User: The target is DSBA oxidoreductase from Streptomyces.

Target sequence: MSDSSSAAPVVLDVWCELECPDCHLALSDVHALRARYGDRLEVRLRHFPLEKHKHAYAAAQAAEEAVVQGKGWPYIEAVLARTAELARSGEPLLIEVAAELGLDAEEFDTALIDGRHLLIVDADQAEGKAIGVTGTPTYVIGDERLDGGKSQEGLRERIEEIADRLLAGQG

Starting minibinder sequence: NEEYNYRVFKDIQKLLRIFQIYKNGGRYRESEAVAYEIAAILEDFAVYLDENKADARSVHRAKRLLPFMRRSQ

Predicted complex (target, then binder):
């Protein structure tokens, strides 16, 4: 649908969940990549709630509702800054962050329980599993999958190498 | 009881997936039938939660979801 551009952006998928401290650490690289490439790079958050993080699935649904309400990335970043609190509090924290951002808290609360975002989160998780994602964050760019969950040293540089190659190939 | 409440909510979540599949596929008669079944479960569960003085979170979730399912016929 958004293919009206003659020079489509390079897509970086970041398989992530909001209870993961490593995904919080990844934000600085995401910001740097966005600053470097601007509109030539599209960064997409792909949901991959880990079973060991009992509030990750609810947080993924919350992120989808924040997208619907127009503040997806601000919401995602705010929750990622508070992963320890999310682990302790769960849904109350998710509602609190929504309220702090001026989102419709009543609609947000309903969205966490009525299942409206279940299928989107399920589809992302299934796709991640199908392409070999086993942990978060995991980056996919072009044909390459890069595991960021253990060490992020040199990872941004590798992503830049791939992005530069793909952009050069566009001509 | 916390384990029981958790299992009931997991079962409801499974039905919510079915409800959403039917609704998204335009199978509205089927989605309405699933919403009716979810509401019936929630009506019984809400009585159970009140009688057993369940935790505030369980009560909140059941009471918020029930009117939504009733309107989804």
């Amino acid at each position: 649908m958004s293919d009206s551009s003659s020079a489509a952006p390079v897509v970086l998928d970041v398989w992530c969940e909001l209870e993961c401290p490593d995904c919080h650490l990844a934000l600085s690289d995401v910001h740097a990549l966005r600053a470097r490439y601007g509109d030539r790079l599209e960064v997409r958050l792909r949901h991959f709630p880990l079973e060991k993080h009992k509030h990750a699935y609810a947080a993924a649904q919350a992120a989808e509702e924040a997208v619907v309400q127009g503040k997806g990335w601000p919401y995602i970043e705010a929750v990622l800054a508070r992963t320890a609190e999310l682990a302790r509090s769960g849904e109350p924290l998710l509602i609190e962050v929504a309220a702090e951002l001026g989102l419709d808290a009543e609609e947000f609360d309903t969205a966490l329980i009525d299942g409206r975002h279940l299928l989107i989160v399920d589809a992302d998780q299934a796709e991640g599993k199908a392409i070999g994602v086993t942990g978060t964050p995991t980056y996919v760019i072009g044909d390459e999958r890069l595991d960021g969950g253990k060490s992020q040293e040199g990872l941004r540089e590798r992503i830049e190498e791939i992005a530069d190659r793909l952009l050069a190939g566009q001509g | 009881n916390e384990e029981y409440n958790y299992r009931v909510f997991k079962d409801i979540q499974k039905l919510l997936r079915i409800f959403q599949i039917y609704k998204n596929g335009g199978r509205y008669r089927e989605s309405e039938a699933v919403a009716y079944e979810i509401a019936a479960i929630l009506e019984d569960f809400a009585v159970y939660l009140d009688e057993n003085k369940a935790d505030a979170r369980s009560v909140h979730r059941a009471k918020r979801l029930l009117p939504f399912m009733r309107r989804s016929q």

All structures and binding outcomes here are computed predictions, not measurements.

With this design as the template, what does Q20D do in the binder's first helix?

Advisor: Q20D gives a predicted loss in binding. The binder's Q20 hydrogen-bonds to the backbone of target D114 and rests against target G115 and L119. With aspartate, the complex cannot be modelled with confidence. The shorter side chain probably struggles to reach that backbone, has no amide to donate a hydrogen bond, and brings negative charge near an acidic residue.

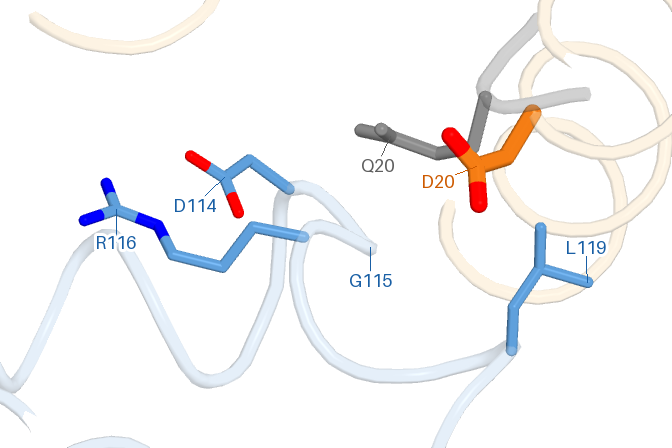
Q20D is shown with the old side chain in gray, the new one in orange, and target D114, G115, R116 and L119 in blue. The close-ups each come from a single predicted structure, whose polar contacts are dashed; a bond that most other predictions lack is treated as absent in the text.

User: What about L65F, in the binder's third helix?

Advisor: This change is predicted to be very damaging. Binder L65 lies against target I113 and D114, and the phenylalanine candidate has no reliable placement on the target. Both side chains are hydrophobic, so the likely problem is shape: a broad, rigid ring may not fit where leucine does.

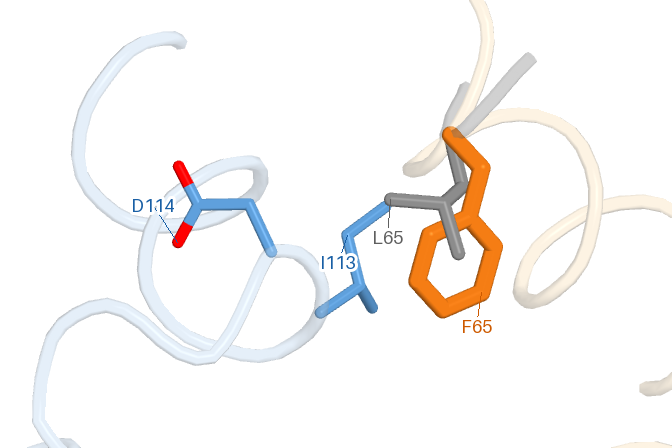
L65F is overlaid on the template's pose, beside target I113 and D114.

User: How does Q13E in the first helix fare?

Advisor: It is predicted to be tolerated, with binding about the same, and the template keeps Q13. That glutamine sits against target L118, which glutamate only grazes. Binder L65 also loses its contact with target I113. Neither difference shifts the outcome appreciably, which suggests that position 13 is peripheral.

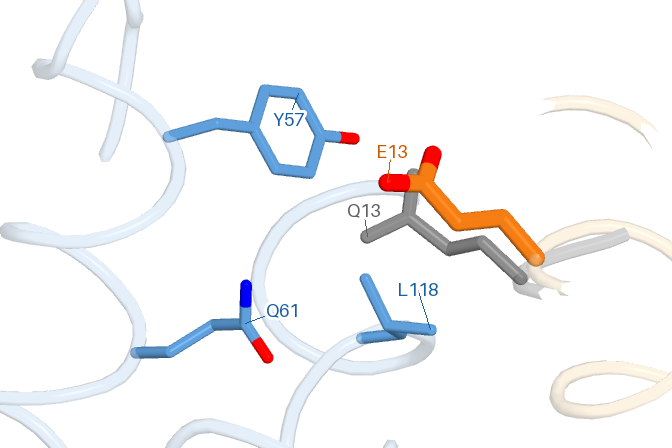
Q13E appears with target Y57, Q61 and L118.

User: And R64Y, in the third helix?

Advisor: The result is a large predicted loss. Binder R64 forms a salt bridge with target D109, hydrogen-bonds to target T110 and the backbone of E106, and leans on I113. With tyrosine, the binding arrangement becomes uncertain. A stiff, neutral ring seems a poor substitute for a flexible, positive side chain on this acidic stretch of helix.

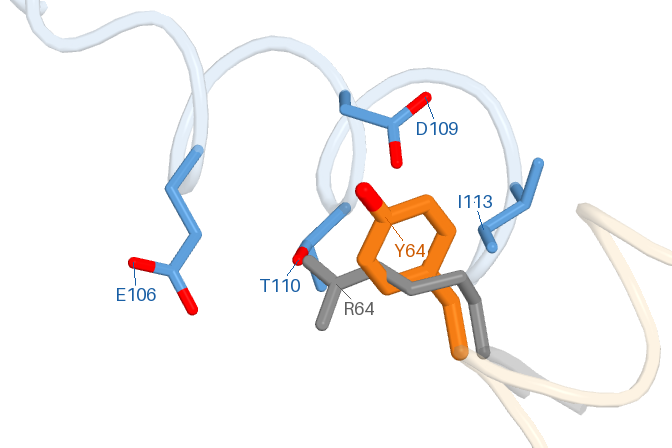
R64Y is superimposed on the template's pose, with target E106, D109, T110 and I113.

User: What happens with L16Y in the first helix?

Advisor: L16Y is predicted to be severely damaging. Binder L16 nestles against target D114, and no dependable complex emerges once it is tyrosine. The larger ring and its hydroxyl may crowd this part of the interface.

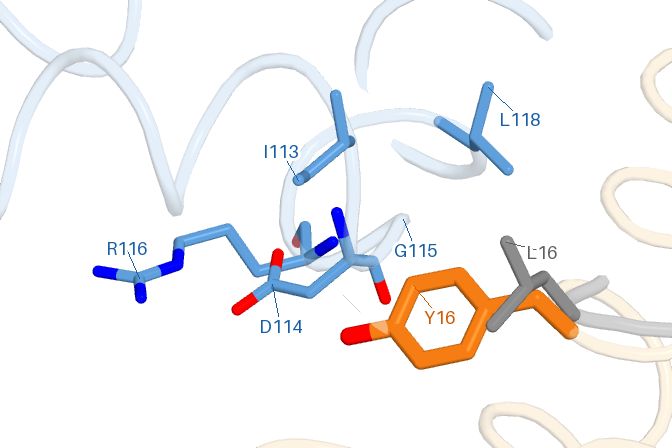
L16Y is placed on the template's pose, near target I113, D114, G115, R116 and L118.

User: How does R64K compare with the template?

Advisor: It brings a predicted gain, and this candidate becomes the template. Lysine preserves arginine's salt bridge with target D109, hydrogen bond to T110 and contact with I113. It trades the backbone hydrogen bond at target E106 for a salt bridge, and settles against D109 and T110. Elsewhere, binder R17 adds close contact with its salt-bridge partner, target D122. Lysine's compact charged tip plausibly fits better between the acidic side chains.

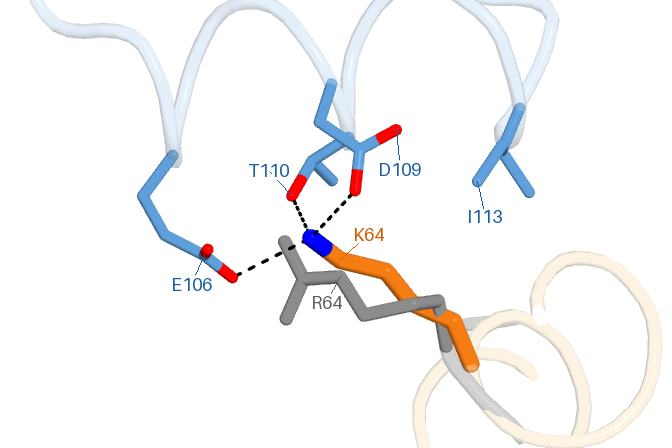
R64K is shown among target E106, D109, T110 and I113.

User: What does R61E do in the third helix?

Advisor: A large predicted loss follows. Binder R61 makes a salt bridge with target E91 and lies along target I113, whereas the glutamate candidate cannot be positioned reliably. Reversing the charge probably turns attraction to E91 into repulsion, and the shorter chain may also cover I113 less well.

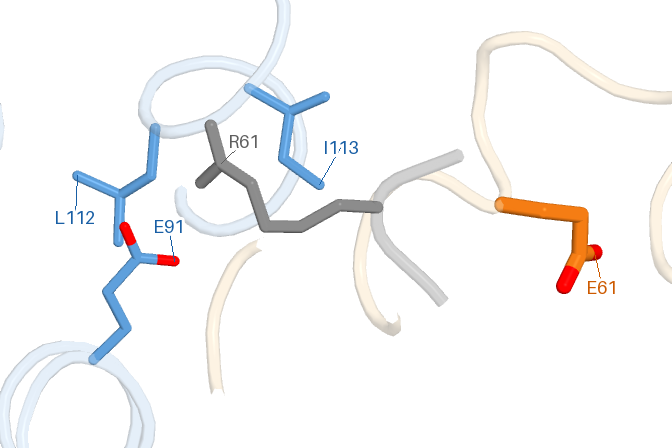
R61E is overlaid on the template's pose, with target E91, L112 and I113.

User: What is the outcome for L16F?

Advisor: Phenylalanine here is predicted to be highly damaging. It replaces the leucine that meets target D114, and leaves the bound structure in doubt. Since it lacks tyrosine's hydroxyl and still fares badly, the ring itself looks like the obstacle.

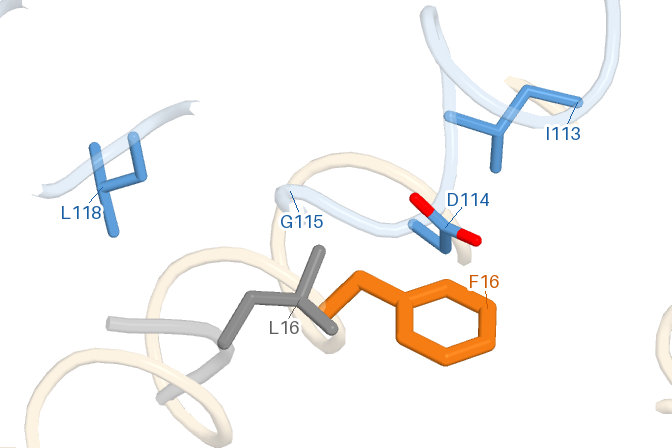
L16F appears beside target I113, D114, G115 and L118.

User: And K64S?

Advisor: That is a predicted loss. The template's K64 bridges target E106 and D109 while touching T110 and I113. The serine candidate yields no trustworthy arrangement to inspect, but such a short, neutral side chain cannot form salt bridges and probably falls short of the other partners.

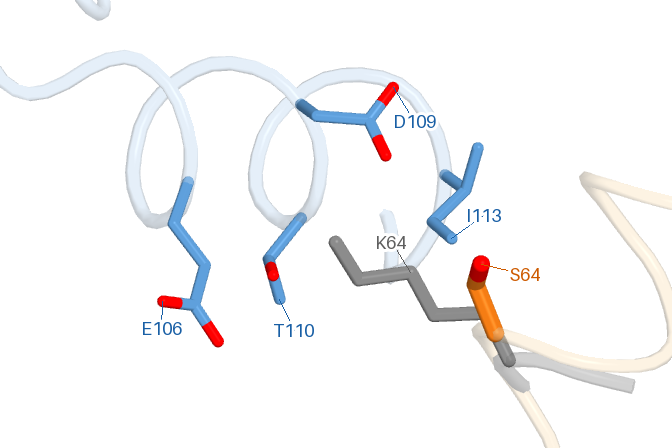
K64S is drawn with target E106, D109, T110 and I113.

User: What comes of R57Y, in the binder's third helix?

Advisor: R57Y is predicted to be advantageous, so it joins R64K in the template. Binder R57 touches target E91 and forms salt bridges with E91 and D109. Tyrosine gives up those bridges and lies against target E91 and P92, while binder R61 also loses its salt bridge with E91. The ring's fit against proline and the carbon portion of glutamate may outweigh the lost charge pairs, which often contribute little when exposed to water.

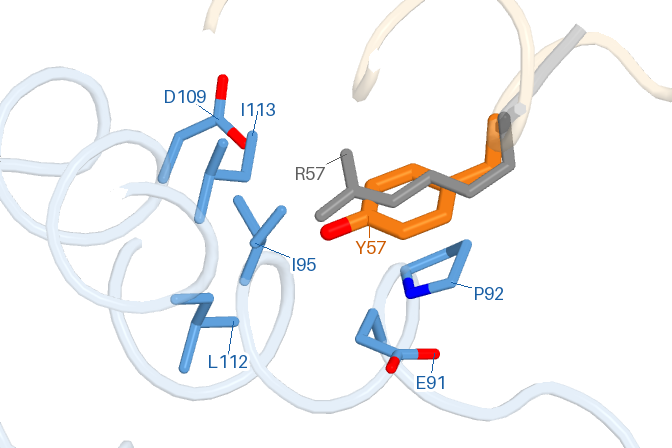
R57Y is shown with target E91, P92, I95, D109, L112 and I113.

User: How does L16H do on this template?

Advisor: It produces a large predicted loss. Where leucine rests on target D114, histidine leaves no convincing model of the complex. It is smaller and more polar than phenylalanine or tyrosine, but all three are flat rings, suggesting that this spot suits leucine's branched aliphatic shape.

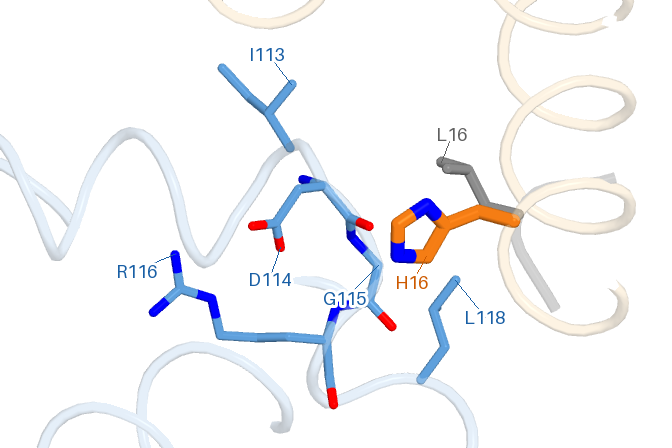
L16H is superimposed on the template's pose, near target I113, D114, G115, R116 and L118.

User: What about K64Q?

Advisor: This candidate shows a large predicted loss. Lysine's salt bridges with target E106 and D109 are unavailable to glutamine, and the binder's placement becomes unclear. Glutamine offers more reach than serine and can hydrogen-bond, yet that does not help. With tyrosine, serine and glutamine all losing ground, positive charge appears to be what position 64 needs.

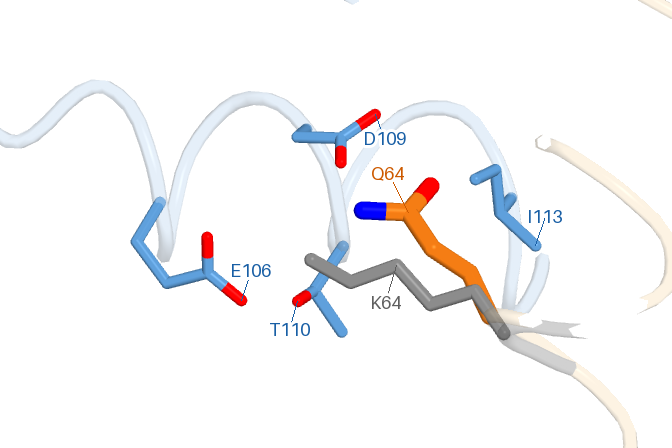
K64Q is placed on the template's pose, beside target E106, D109, T110 and I113.

User: What is predicted for R61V?

Advisor: Valine is predicted to be very damaging. In the current template, R61 lies along target I113, which valine scarcely reaches. Binder H60 also loses its snug contact with target D109, and binder Q20 exchanges contact with target L119 for R116. A short, branched side chain may leave I113 poorly covered and let the interface shift.

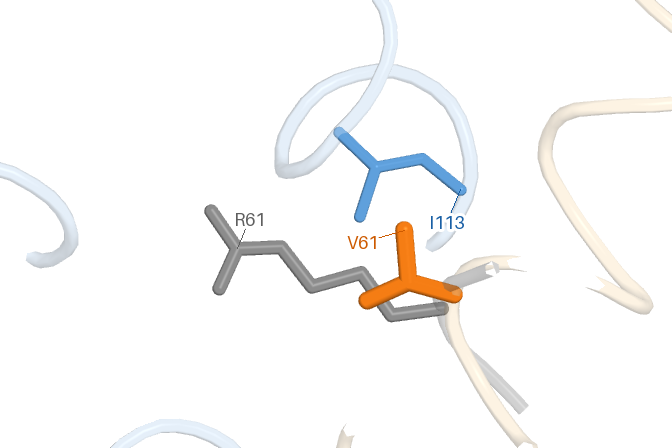
R61V appears next to target I113.

User: And H60K, also in the third helix?

Advisor: H60K causes a large predicted loss. Binder H60 both hydrogen-bonds to target D109 and presses against it, while lysine makes only a salt bridge there. Binder Y57 gains a hydrogen bond to target E91, but binder R61 loses contact with target I113, and binder K64 loses its hydrogen bond to target T110. The new charge pair apparently cannot make up for histidine's fit and the disturbed neighbours.

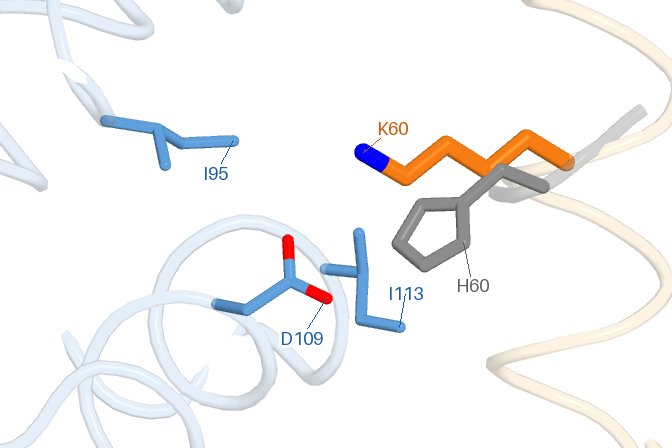
H60K is drawn with target I95, D109 and I113.

User: What does E43R do in the second helix?

Advisor: It is predicted to be strongly damaging. Neither glutamate nor arginine at this binder position keeps a consistent contact with the target, so the contacts do not explain the result. An effect on the binder's own fold or charge balance is possible.

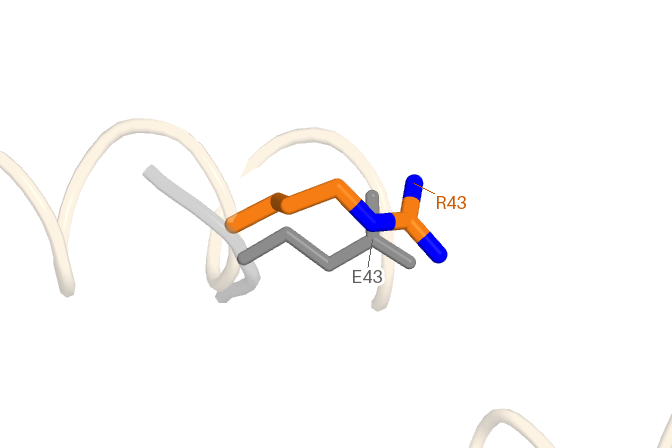
E43R is shown with no target residue near enough to draw.

User: How does R61W fare?

Advisor: The change leads to a predicted loss. Tryptophan contacts target I113, as arginine does, and binder Y57 gains a hydrogen bond to target E91, but binder K64 loses its salt bridge with target E106. Keeping I113 covered may be why the setback is milder than with valine, while the bulky ring may unsettle the nearby lysine.

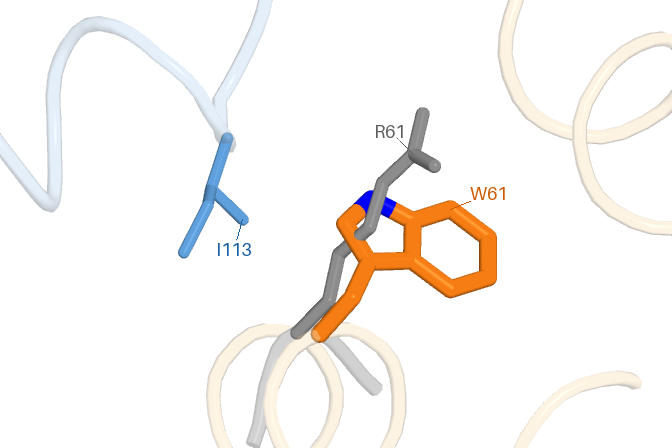
R61W is shown beside target I113.

User: What happens with Q20Y?

Advisor: Q20Y gives a large predicted gain and enters the template. Tyrosine retains glutamine's hydrogen bond to the backbone of target D114 and its contacts with G115 and L119, and now also lies against D114 and R116. The ring probably spreads over this target loop while still supplying a hydrogen-bond donor. Aspartate offers neither that breadth nor a donor, consistent with its predicted loss.

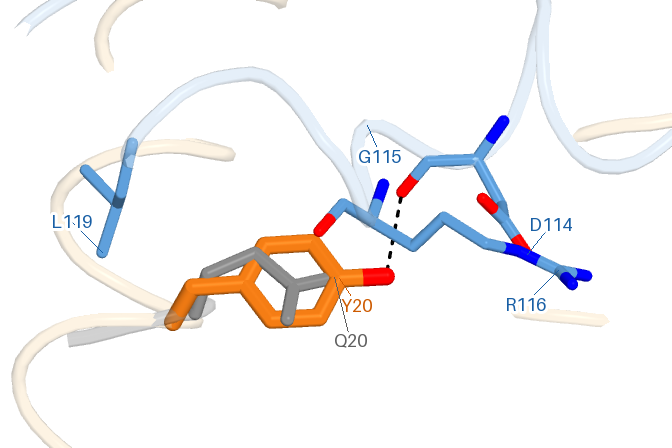
Q20Y appears with target D114, G115, R116 and L119.

User: Which candidate is best overall, and what does this target want from a binder?

Advisor: The best carries Q20Y, R57Y and R64K, with a large predicted gain over the start and a confidently modelled interface.

Final sequence: NEEYNYRVFKDIQKLLRIFYIYKNGGRYRESEAVAYEIAAILEDFAVYLDENKADAYSVHRAKKLLPFMRRSQ

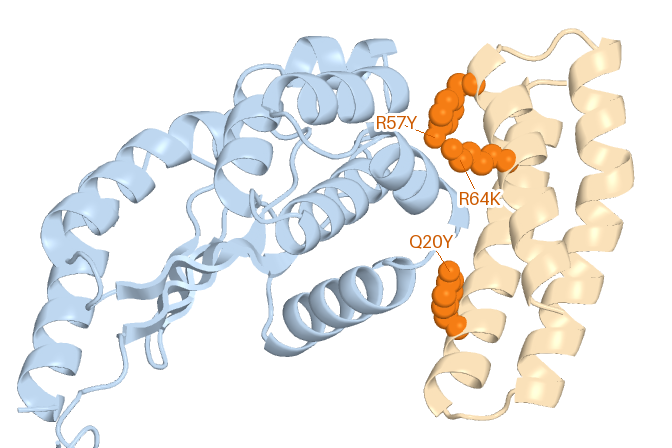
The whole final complex shows the target in pale blue and the binder in pale orange, with the side chains from Q20Y, R57Y and R64K as orange spheres.

The predictions favor a binder whose first helix covers the target from D114 to D122. Tyrosine at position 20 spans the loop and hydrogen-bonds to the backbone, while leucine at 16 fits against target D114 and L118. Binder R17 pairs with target D122 and hydrogen-bonds to the target's Y57, and binder I21 touches target L119, though no candidate varies either.

On the third helix, they favor tyrosine at 57 against target E91, histidine at 60 against target D109, and a positive side chain at 64, preferably lysine, between target E106 and D109. Binder R61 and L65 cover target I113 with a long chain and an aliphatic one, and the unvaried binder F68 meets target D114.

The predictions argue against rings at binder positions 16 and 65, aspartate at 20, neutral residues at 64, and glutamate, valine or tryptophan at 61. Although the site is acidic, added positive charge is no general remedy: H60K and E43R are both predicted to be very damaging, and a neutral ring is preferred to arginine at 57.